A nanobody against ComEB deoxycytidylate deaminase

The target is ComEB deoxycytidylate deaminase, and the binder is a 112-residue nanobody.

Target sequence: MNWDEYFMQMAELVATKSKDRSTKVGCVIVGPSHEVRTTGYNGFCRGVYDDGVESRHEKPEKYFWVEHAERNAIYNAARNGIALEGCTAYVTMIPCADCTRGLIQSGVKRVFFCHYAGDNEKWSESFERSYEMAKEAGVELKIV

Starting design: EVQLVESGGGLVQAGGSLRLSCVASGITGKLYLMAWYRQPPGNERDWVATILKKNIQYADSVKGRFTVSRDNAKNTLYLQMNSLEPEDTATYYCWDAARRIWGQGTLVTVSS

The two are predicted to dock like this:
């Protein structure tokens, strides 16, 4: 098992903690020595009620409440004072433009993913911008 | 049932060309992010190319020699392989990242 396969399987395990009913996403960010620095899965912010609140899990309302796996991983690192400069992010789904901006600004240099979760034109336009801005910023965005 | 079927593989001499096709059948909706992978004999599956609308990426080992394209009306993905080398010998697979399905593969053998 090579390192990319290993960390992507770890990201899949992280995704199992998500309560999202349509798409469970996991993210693992690792340093240059293959040390895991942070993880995140998509879900509501800490302390925000996500049990017994059915409407918050349904489209389109859920887009107000759910934070993305990538951003949760970044802010988890920030809460603990853990640097992400030069790191590699493994994400189970292609990151949208918003999350790609966060990954770039965090100093991550490589973003690897394995699945695609968009089913309409809006999502594909977002992912196009993810590729474009990553390329311009010198961040490798690649399916593995 | 959704299926991906690759074709166009075969035996070709070094320096030659082949065009692979991947036809998606049983599709309700569009193809989005699609990729080509290859598995050399006795080795792991390697990424070759990815296409999503305008954005196309190639592995360094094939850049400049291989070209991916698609025909959305036919739900077909293509891989044009030029200047083939013996190292390109592999079973080639297409991958639908949204539906998480592999094709059955098509064998390409490049002889010297």
């Amino acid at each position: 098992m090579n390192w990319d396969e290993y960390f992507m399987q770890m990201a899949e395990l992280v995704a199992t903690k998500s309560k999202d009913r349509s798409t469970k996403v996991g993210c693992v960010i690792v340093g240059p020595s293959h040390e895991v620095r942070t993880t995140g899965y998509n879900g509501f912010c800490r302390g925000v009620y996500d049990d017994g609140v059915e409407s918050r899990h349904e489209k389109p309302e859920k887009y107000f409440w759910v934070e993305h796996a990538e951003r949760n991983a970044i802010y988890n690192a920030a809460r603990n004072g853990i640097a992400l400069e030069g790191c590699t992010a493994y994400v189970t789904m292609i990151p949208c433009a918003d999350c790609t901006r966060g990954l770039i600004q965090s100093g991550v240099k490589r973003v690897f993913f394995c699945h695609y979760a968009g089913d309409n034109e809006k999502w594909s336009e977002s992912f196009e911008r993810s590729y474009e801005m990553a390329k311009e910023a010198g961040v490798e965005l690649k399916i593995v | 049932e959704v299926q991906l079927v690759e074709s166009g593989g075969g035996l070709v001499q070094a320096g030659g060309s082949l065009r692979l096709s991947c036809v998606a059948s049983g599709i309700t909706g569009k193809l989005y992010l699609m990729a080509w992978y290859r598995q050399p004999p006795g080795n792991e599956r390697d990424w070759v190319a990815t296409i999503l609308k305008k954005n196309i990426q190639y592995a360094d080992s094939v850049k400049g020699r291989f070209t991916v394209s698609r025909d959305n009306a036919k739900n077909t993905l293509y891989l044009q392989m030029n200047s083939l080398e013996p190292e390109d010998t592999a079973t080639y697979y297409c991958w639908d990242a949204a539906r998480r399905i592999w094709g059955q593969g098509t064998l390409v053998t490049v002889s010297s």

Numbering runs sequentially along each chain, with no antibody scheme. All structures and outcomes here are computed, and none is measured.

The starting design sits against the C-terminal part of the target. Its CDR1 and CDR3 meet the target's loop around H115 and Y116, CDR2 lies along the helix bearing E128 and Y131, and framework residue W47 rests on the strand at K142 and I143. Each variant mutates the running best, initially this design, and is compared with it.

1. L33M, Q57L and W95M. The binder's L33 lies against target F113, Y116 and Y131, its Q57 touches Y131 and hydrogen-bonds to the L141 backbone, and its W95 rests on H115. Predicted affinity falls sharply, and no reliable complex emerges. Leucine cannot make the glutamine's hydrogen bond, and flexible methionines may fit less snugly, but the effects cannot be separated.

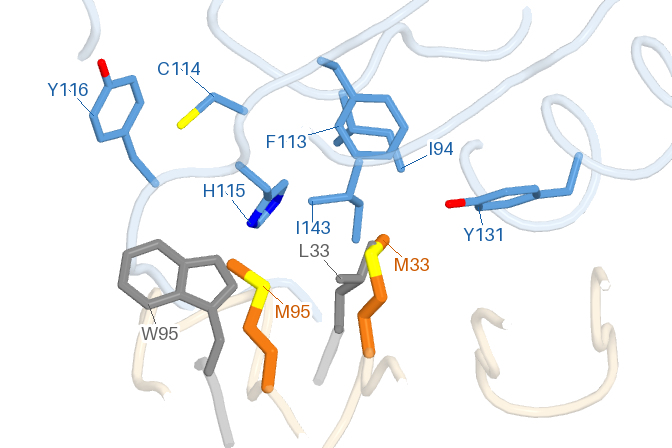
L33M and W95M near target F113, H115, Y116 and Y131, with old side chains in gray, new ones in orange and target residues in blue. Each close-up shows one of several predicted models, with close polar atoms joined by dashes; the discussion ignores those that don't recur across predictions.

2. T50Y, A98Y and R100I. The binder's T50 touches target I143, its A98 touches Y116, and its R100 lies against H115 and hydrogen-bonds to it. The variant is expected to be a much weaker binder, and its placement is uncertain. Tyrosines may be too bulky where small side chains already reach the target.

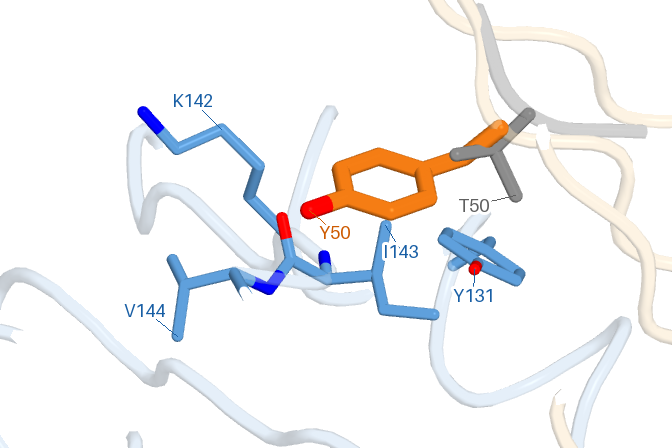
T50Y near target Y131, K142 and I143, with the variant overlaid on the earlier design's pose.

3. N55D and Q57E. Both binder amides touch target Y131, with N55 hydrogen-bonding to E128 and Q57 to the L141 backbone. Predicted binding is greatly reduced, leaving no dependable pose. The acids keep nearly the same shapes but lack the amides' hydrogen-bond donors, and D55 would probably repel the target's E128.

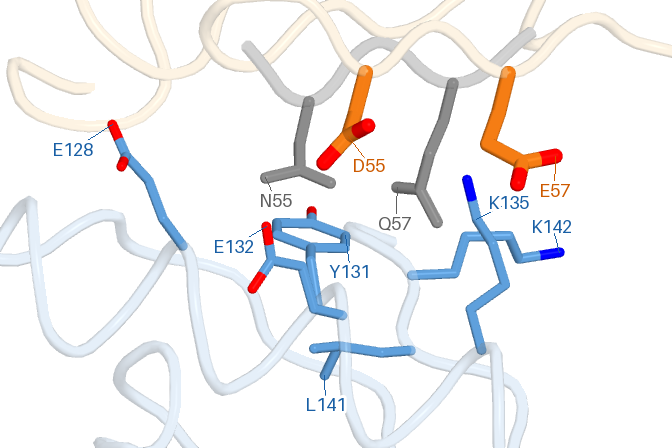
N55D and Q57E near target E128, Y131 and L141.

4. Y32A, L33P and N55F. The binder's Y32 spans target Y116, D119, N120 and S124 and bonds to the D119 backbone. Its L33 meets F113, Y116 and Y131, and its N55 meets E128 and Y131. The combination is predicted to be very harmful, with no clear binding arrangement. Alanine gives up contact area and proline may distort the backbone, though phenylalanine could also contribute.

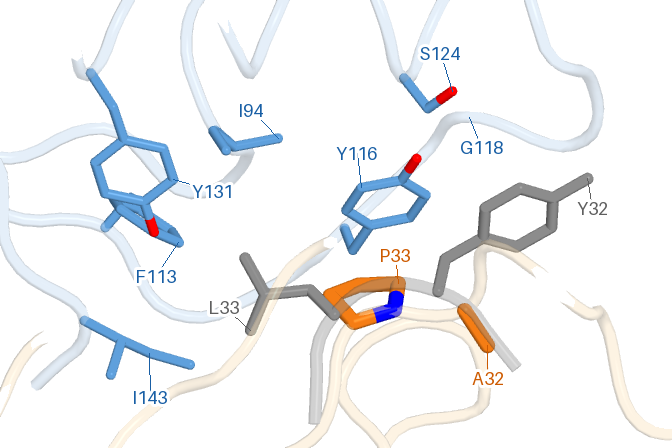
L33P and Y32A near target F113, Y116 and Y131, with the variant overlaid on the earlier design's pose.

5. K54H and Q57L. The binder's K54 hydrogen-bonds through its backbone to target E128, while its Q57 touches Y131 and bonds to the L141 backbone. Predicted affinity falls steeply, and the complex cannot be modelled with confidence. Losing a positive charge near an acidic helix may matter, as may losing the glutamine's bond, which variant 1 also removes.

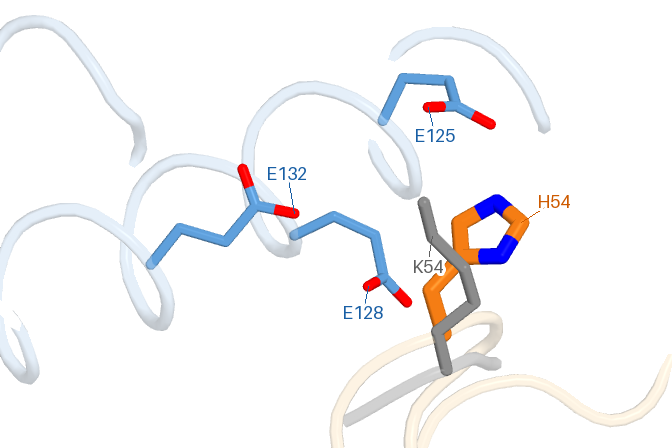
K54H near target E125, E128 and E132.

6. L52M, K54R and N55K. The binder's L52 sits among target Y116, F127 and Y131. Its K54 and N55 both hydrogen-bond to E128, and N55 also touches Y131. A far weaker binder is expected, with no trustworthy pose. The old contacts offer little explanation, since two mutations are conservative and the added charge might seem to suit this helix.

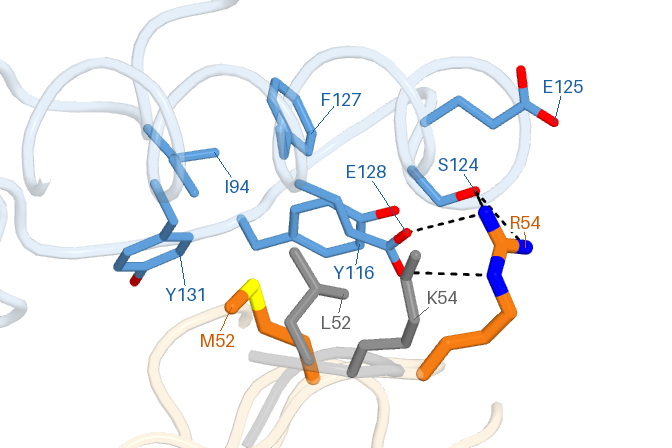
L52M and K54R near target Y116, F127, E128 and Y131.

7. L52V and K53Y. The binder's L52 contacts target Y116, F127 and Y131, and its K53 forms a salt bridge with E121 and leans on E128. Predicted binding is severely reduced, and the nanobody finds no convincing position. Valine may be too short to reach the aromatic rings, and tyrosine cannot replace the salt bridge.

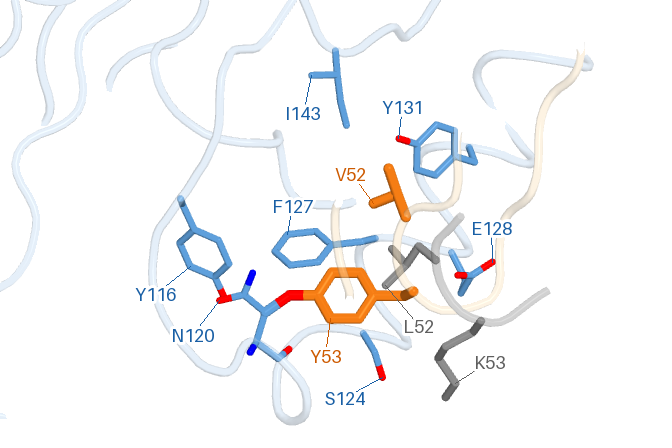
K53Y and L52V near target Y116, F127, E128 and Y131.

8. L52F. This mutation alone replaces the binder's leucine among target Y116, F127 and Y131. Predicted affinity rises, and the variant becomes the running best. F52 keeps those contacts and also reaches target S124 and E128, so the larger, flat ring probably fills this aromatic site more completely. The binder's K53 gains a hydrogen bond to S124 and a salt bridge with E128, and its Q57 now touches K142, while its K54 and N55 lose their bonds to E128.

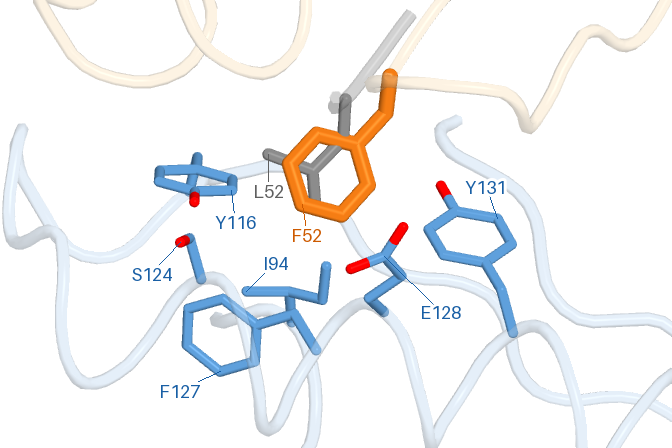
L52F near target Y116, S124, F127, E128 and Y131.

9. N55L, W95Y and R100I. In the running best, the binder's N55 touches target Y131, its W95 only grazes C114, H115 and I143, and its R100 rests on H115. The variant is expected to be a stronger binder, and all three mutations are carried forward. Y95 hydrogen-bonds to target H115 and the C114 backbone and lies against I143. L55 and I100 keep their predecessors' contacts with nonpolar side chains, though the binder's K54 loses a salt bridge with E132. The tyrosine's new bonds are a plausible source of the gain, but its share is not isolated.

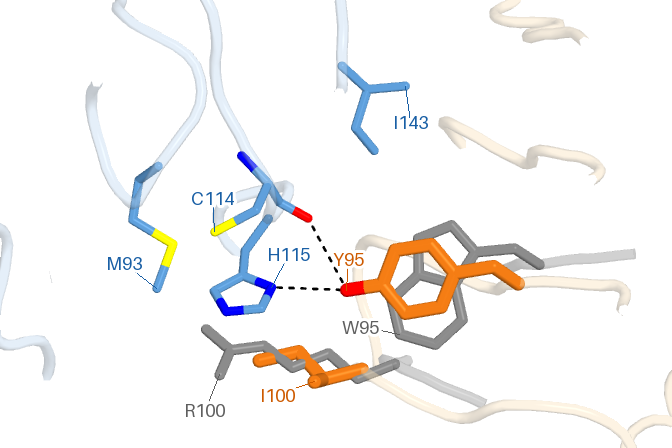
W95Y and R100I near target C114, H115 and I143.

10. Y32K and I100N. The binder's Y32 now covers target Y116, D119, E121 and S124, bonding to the D119 backbone and to both backbone and side chain of E121. Its I100 rests on H115. The pair is predicted to be strongly harmful. K32 still touches Y116 and D119 and forms a salt bridge with E121, but the binder's K30 loses its own bridge to that glutamate, and N100 scarcely reaches H115. The lysines may compete for one partner, and weaker cover of H115 may add to the cost.

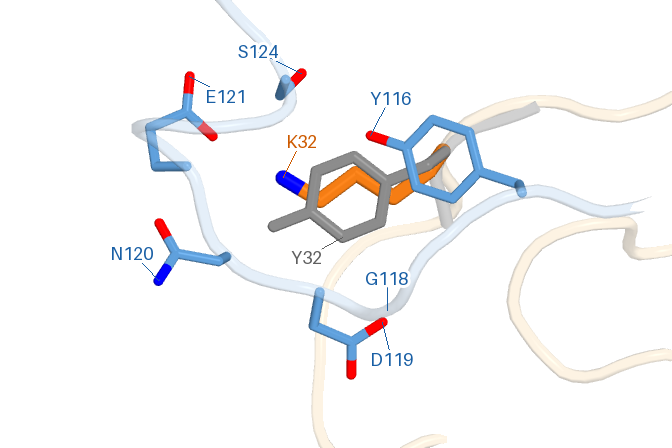
Y32K near target Y116, D119, E121 and S124.

11. T28A, Y32E and Y95Q. The binder's T28 brushes target D119, its Y32 bonds to D119 and E121, and its Y95 bonds to C114 and H115 while touching I143. Predicted affinity falls a long way, with no credible pose. Glutamate beside the target's two acids probably meets repulsion, and glutamine may not reproduce the reach of Y95.

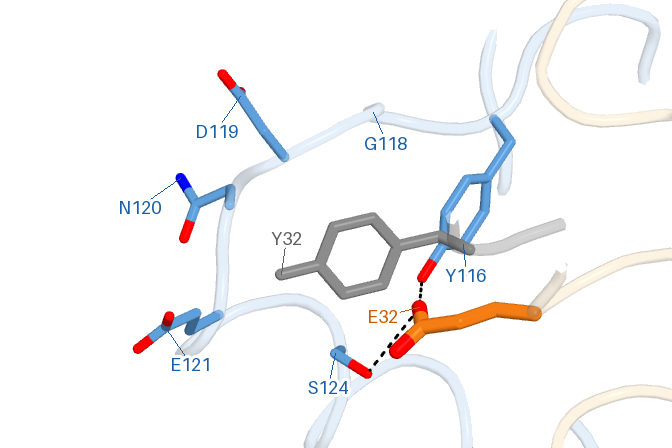
Y32E near target Y116, D119 and E121.

12. F52Y and R99T. The binder's F52 contacts target Y116, S124, F127, E128 and Y131, and its R99 forms a salt bridge with D119. Predicted binding is much reduced, and the arrangement is left unresolved. The aromatic site may have no room or partner for a hydroxyl, although the removed salt bridge is another possible cause.

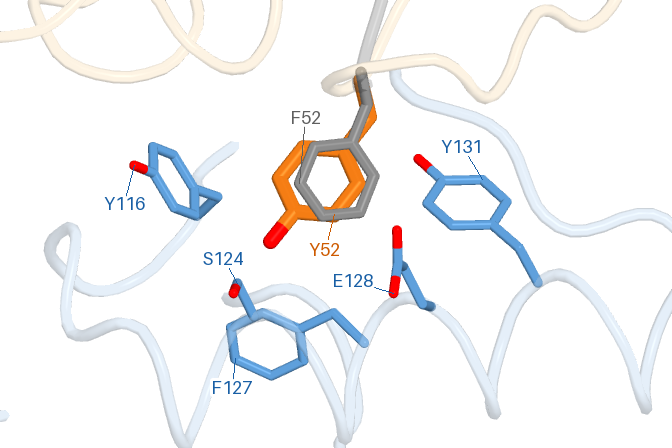
F52Y near target Y116, F127, E128 and Y131.

13. Y32K, F52L and A97G. The binder's Y32 lies along the target from Y116 to S124, its F52 occupies the aromatic site, and its A97 touches Y116 and shares a backbone hydrogen bond with it. This is expected to be a far weaker binder, without a reliable pose. Leucine undoes the favorable mutation of variant 8, and glycine may loosen the backbone pairing.

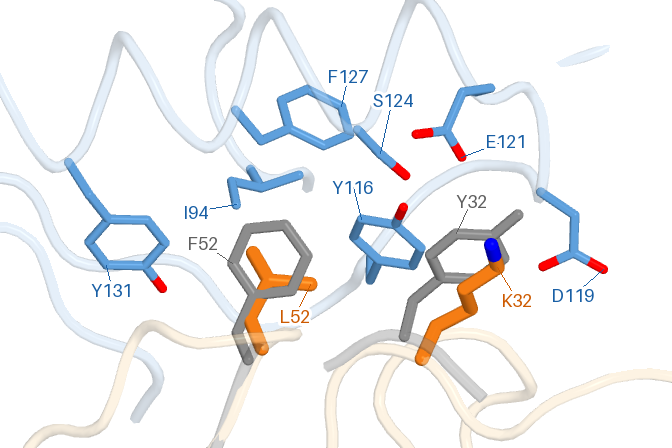
Y32K and F52L near target Y116, E121, F127 and Y131.

14. F52L, L55N and Y95W. These restore starting residues where the binder's F52 fills the aromatic site, its L55 touches target Y131, and its Y95 engages C114, H115 and I143. Predicted affinity falls markedly. L52 retains only F127 and Y131, N55 still touches Y131, and W95 meets I143 without the tyrosine's hydrogen bonds. The binder's Y32, Y37 and E44 also lose contacts with target D119, V144 and M1, respectively, suggesting that the whole nanobody sits less securely.

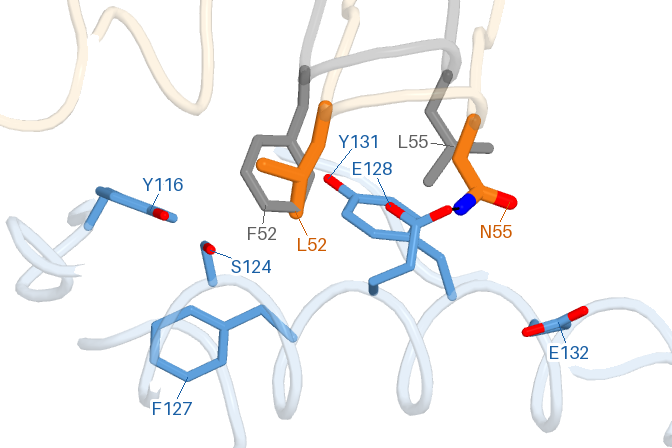
F52L and L55N near target F127, E128 and Y131.

15. K30P and Y32K. The binder's K30 forms a salt bridge with target E121, and its Y32 covers Y116, D119, E121 and S124, bonding to both acidic residues. Predicted binding is improved, and the variant becomes the running best. P30 makes no lasting target contact, while K32 lies against Y116 and hydrogen-bonds to the G118 backbone. The binder's A97 gains contact with H115, and its R99 loses the bridge to D119. Since Y32K also appears in variants 10 and 13, its value seems to depend on context. Proline may shape CDR1 favorably or remove a competing lysine, but the contacts do not settle this.

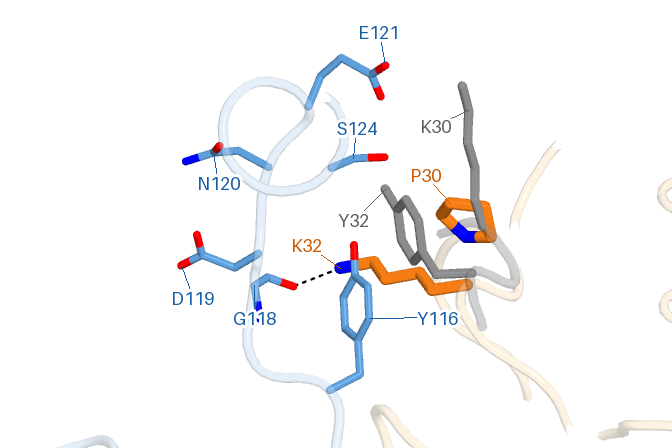
Y32K and K30P near target Y116, G118, D119 and E121.

16. Y95T. The binder's Y95 hydrogen-bonds to target H115 and the C114 backbone and rests on I143. This single mutation is predicted to be highly harmful, and no dependable complex remains. Threonine also has a hydroxyl, but probably cannot reach the same partners. The site appears to need both the ring's length and its polar tip.

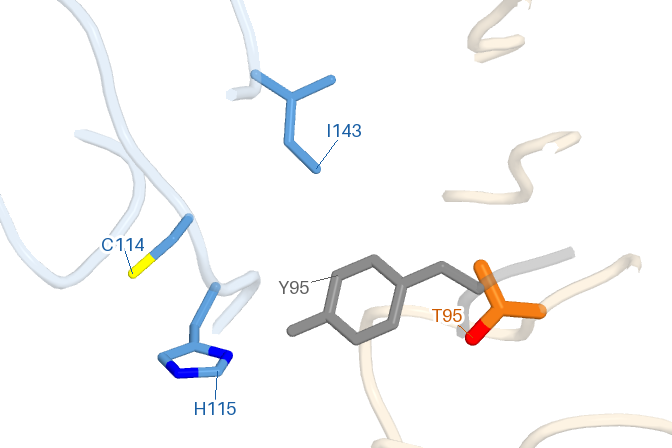
Y95T near target C114, H115 and I143.

17. F52L and Q57I. The binder's F52 contacts target Y116, S124, F127, E128 and Y131, and its Q57 bonds to the L141 backbone. Predicted affinity falls substantially. L52 touches only F127 and E128, and I57 rests on Y131 without the hydrogen bond. The binder's K53 gains contact with S124, but its E44 loses hold of target M1 and N2. Poorer filling and the missing bond may both contribute.

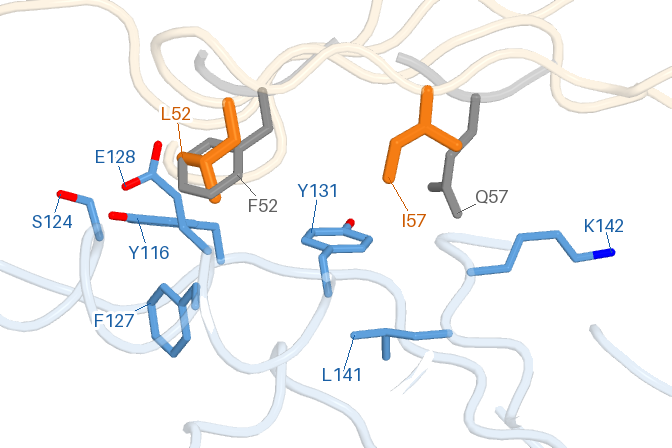
F52L and Q57I near target F127, E128, Y131 and L141.

18. K32G, F52L and Y95W. The binder's K32 engages target Y116 and G118, its F52 fills the aromatic site, and its Y95 bonds to C114 and H115 beside I143. Predicted binding is greatly reduced, with no well-defined pose. Glycine removes a side chain and the other mutations reverse earlier changes, probably weakening several anchors together.

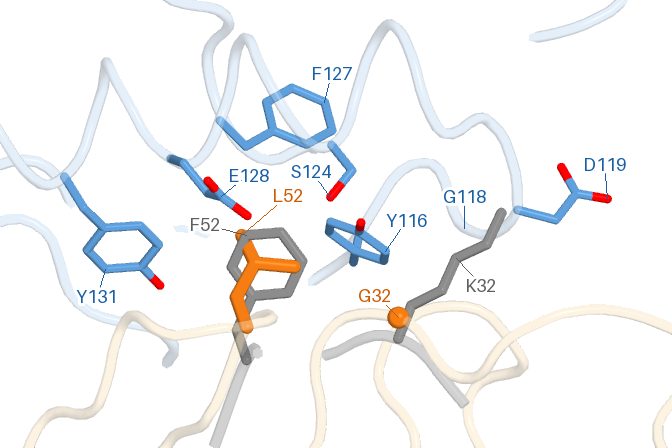
F52L and K32G near target Y116, G118, F127 and Y131.

The best design overall is variant 15, which carries K30P, Y32K, L52F, N55L, W95Y and R100I. Its interface is modelled with confidence, and it is expected to be a much stronger binder than the starting design.

Final design: EVQLVESGGGLVQAGGSLRLSCVASGITGPLKLMAWYRQPPGNERDWVATIFKKLIQYADSVKGRFTVSRDNAKNTLYLQMNSLEPEDTATYYCYDAARIIWGQGTLVTVSS

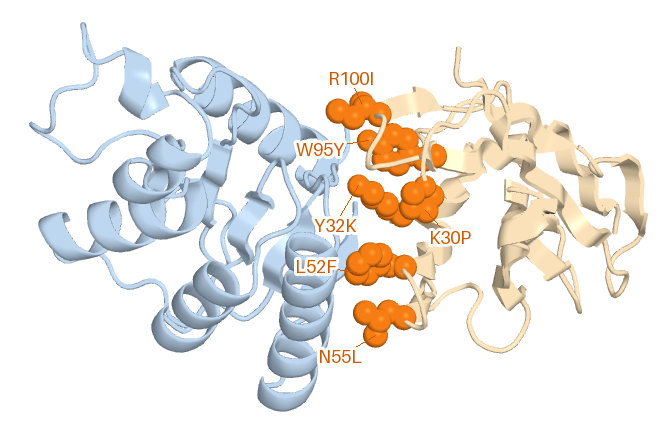
The whole final complex, with the target in pale blue, the binder in pale orange and side chains that differ from the start as orange spheres.

The predictions most clearly favor two aromatic residues on the binder, each supported by a single mutation. Phenylalanine at 52 fills the site among target Y116, F127 and Y131, and tyrosine at 95 reaches C114 and H115 while resting on I143.

The other preferences rest on combined mutations or modelled contacts. They favor lysine at binder position 53 for the acidic helix, and glutamine at 57 to bond to the target's L141 backbone. Nonpolar side chains suit position 33 against target F113 and Y116, 55 against Y131, and 100 against H115, with small alanines at 97 and 98 beside Y116. Lysine at 32 is favored only alongside proline at 30. The binder's framework completes the interface, with Y37 and W47 at the target's C-terminal end and E44 at its N-terminus.

The predictions discourage smaller side chains at binder positions 52 and 95. Less certainly, they discourage acids facing target D119, E121 or E128, bulky rings at binder positions 50 and 98, and the loss of the hydrogen-bond donor at 57.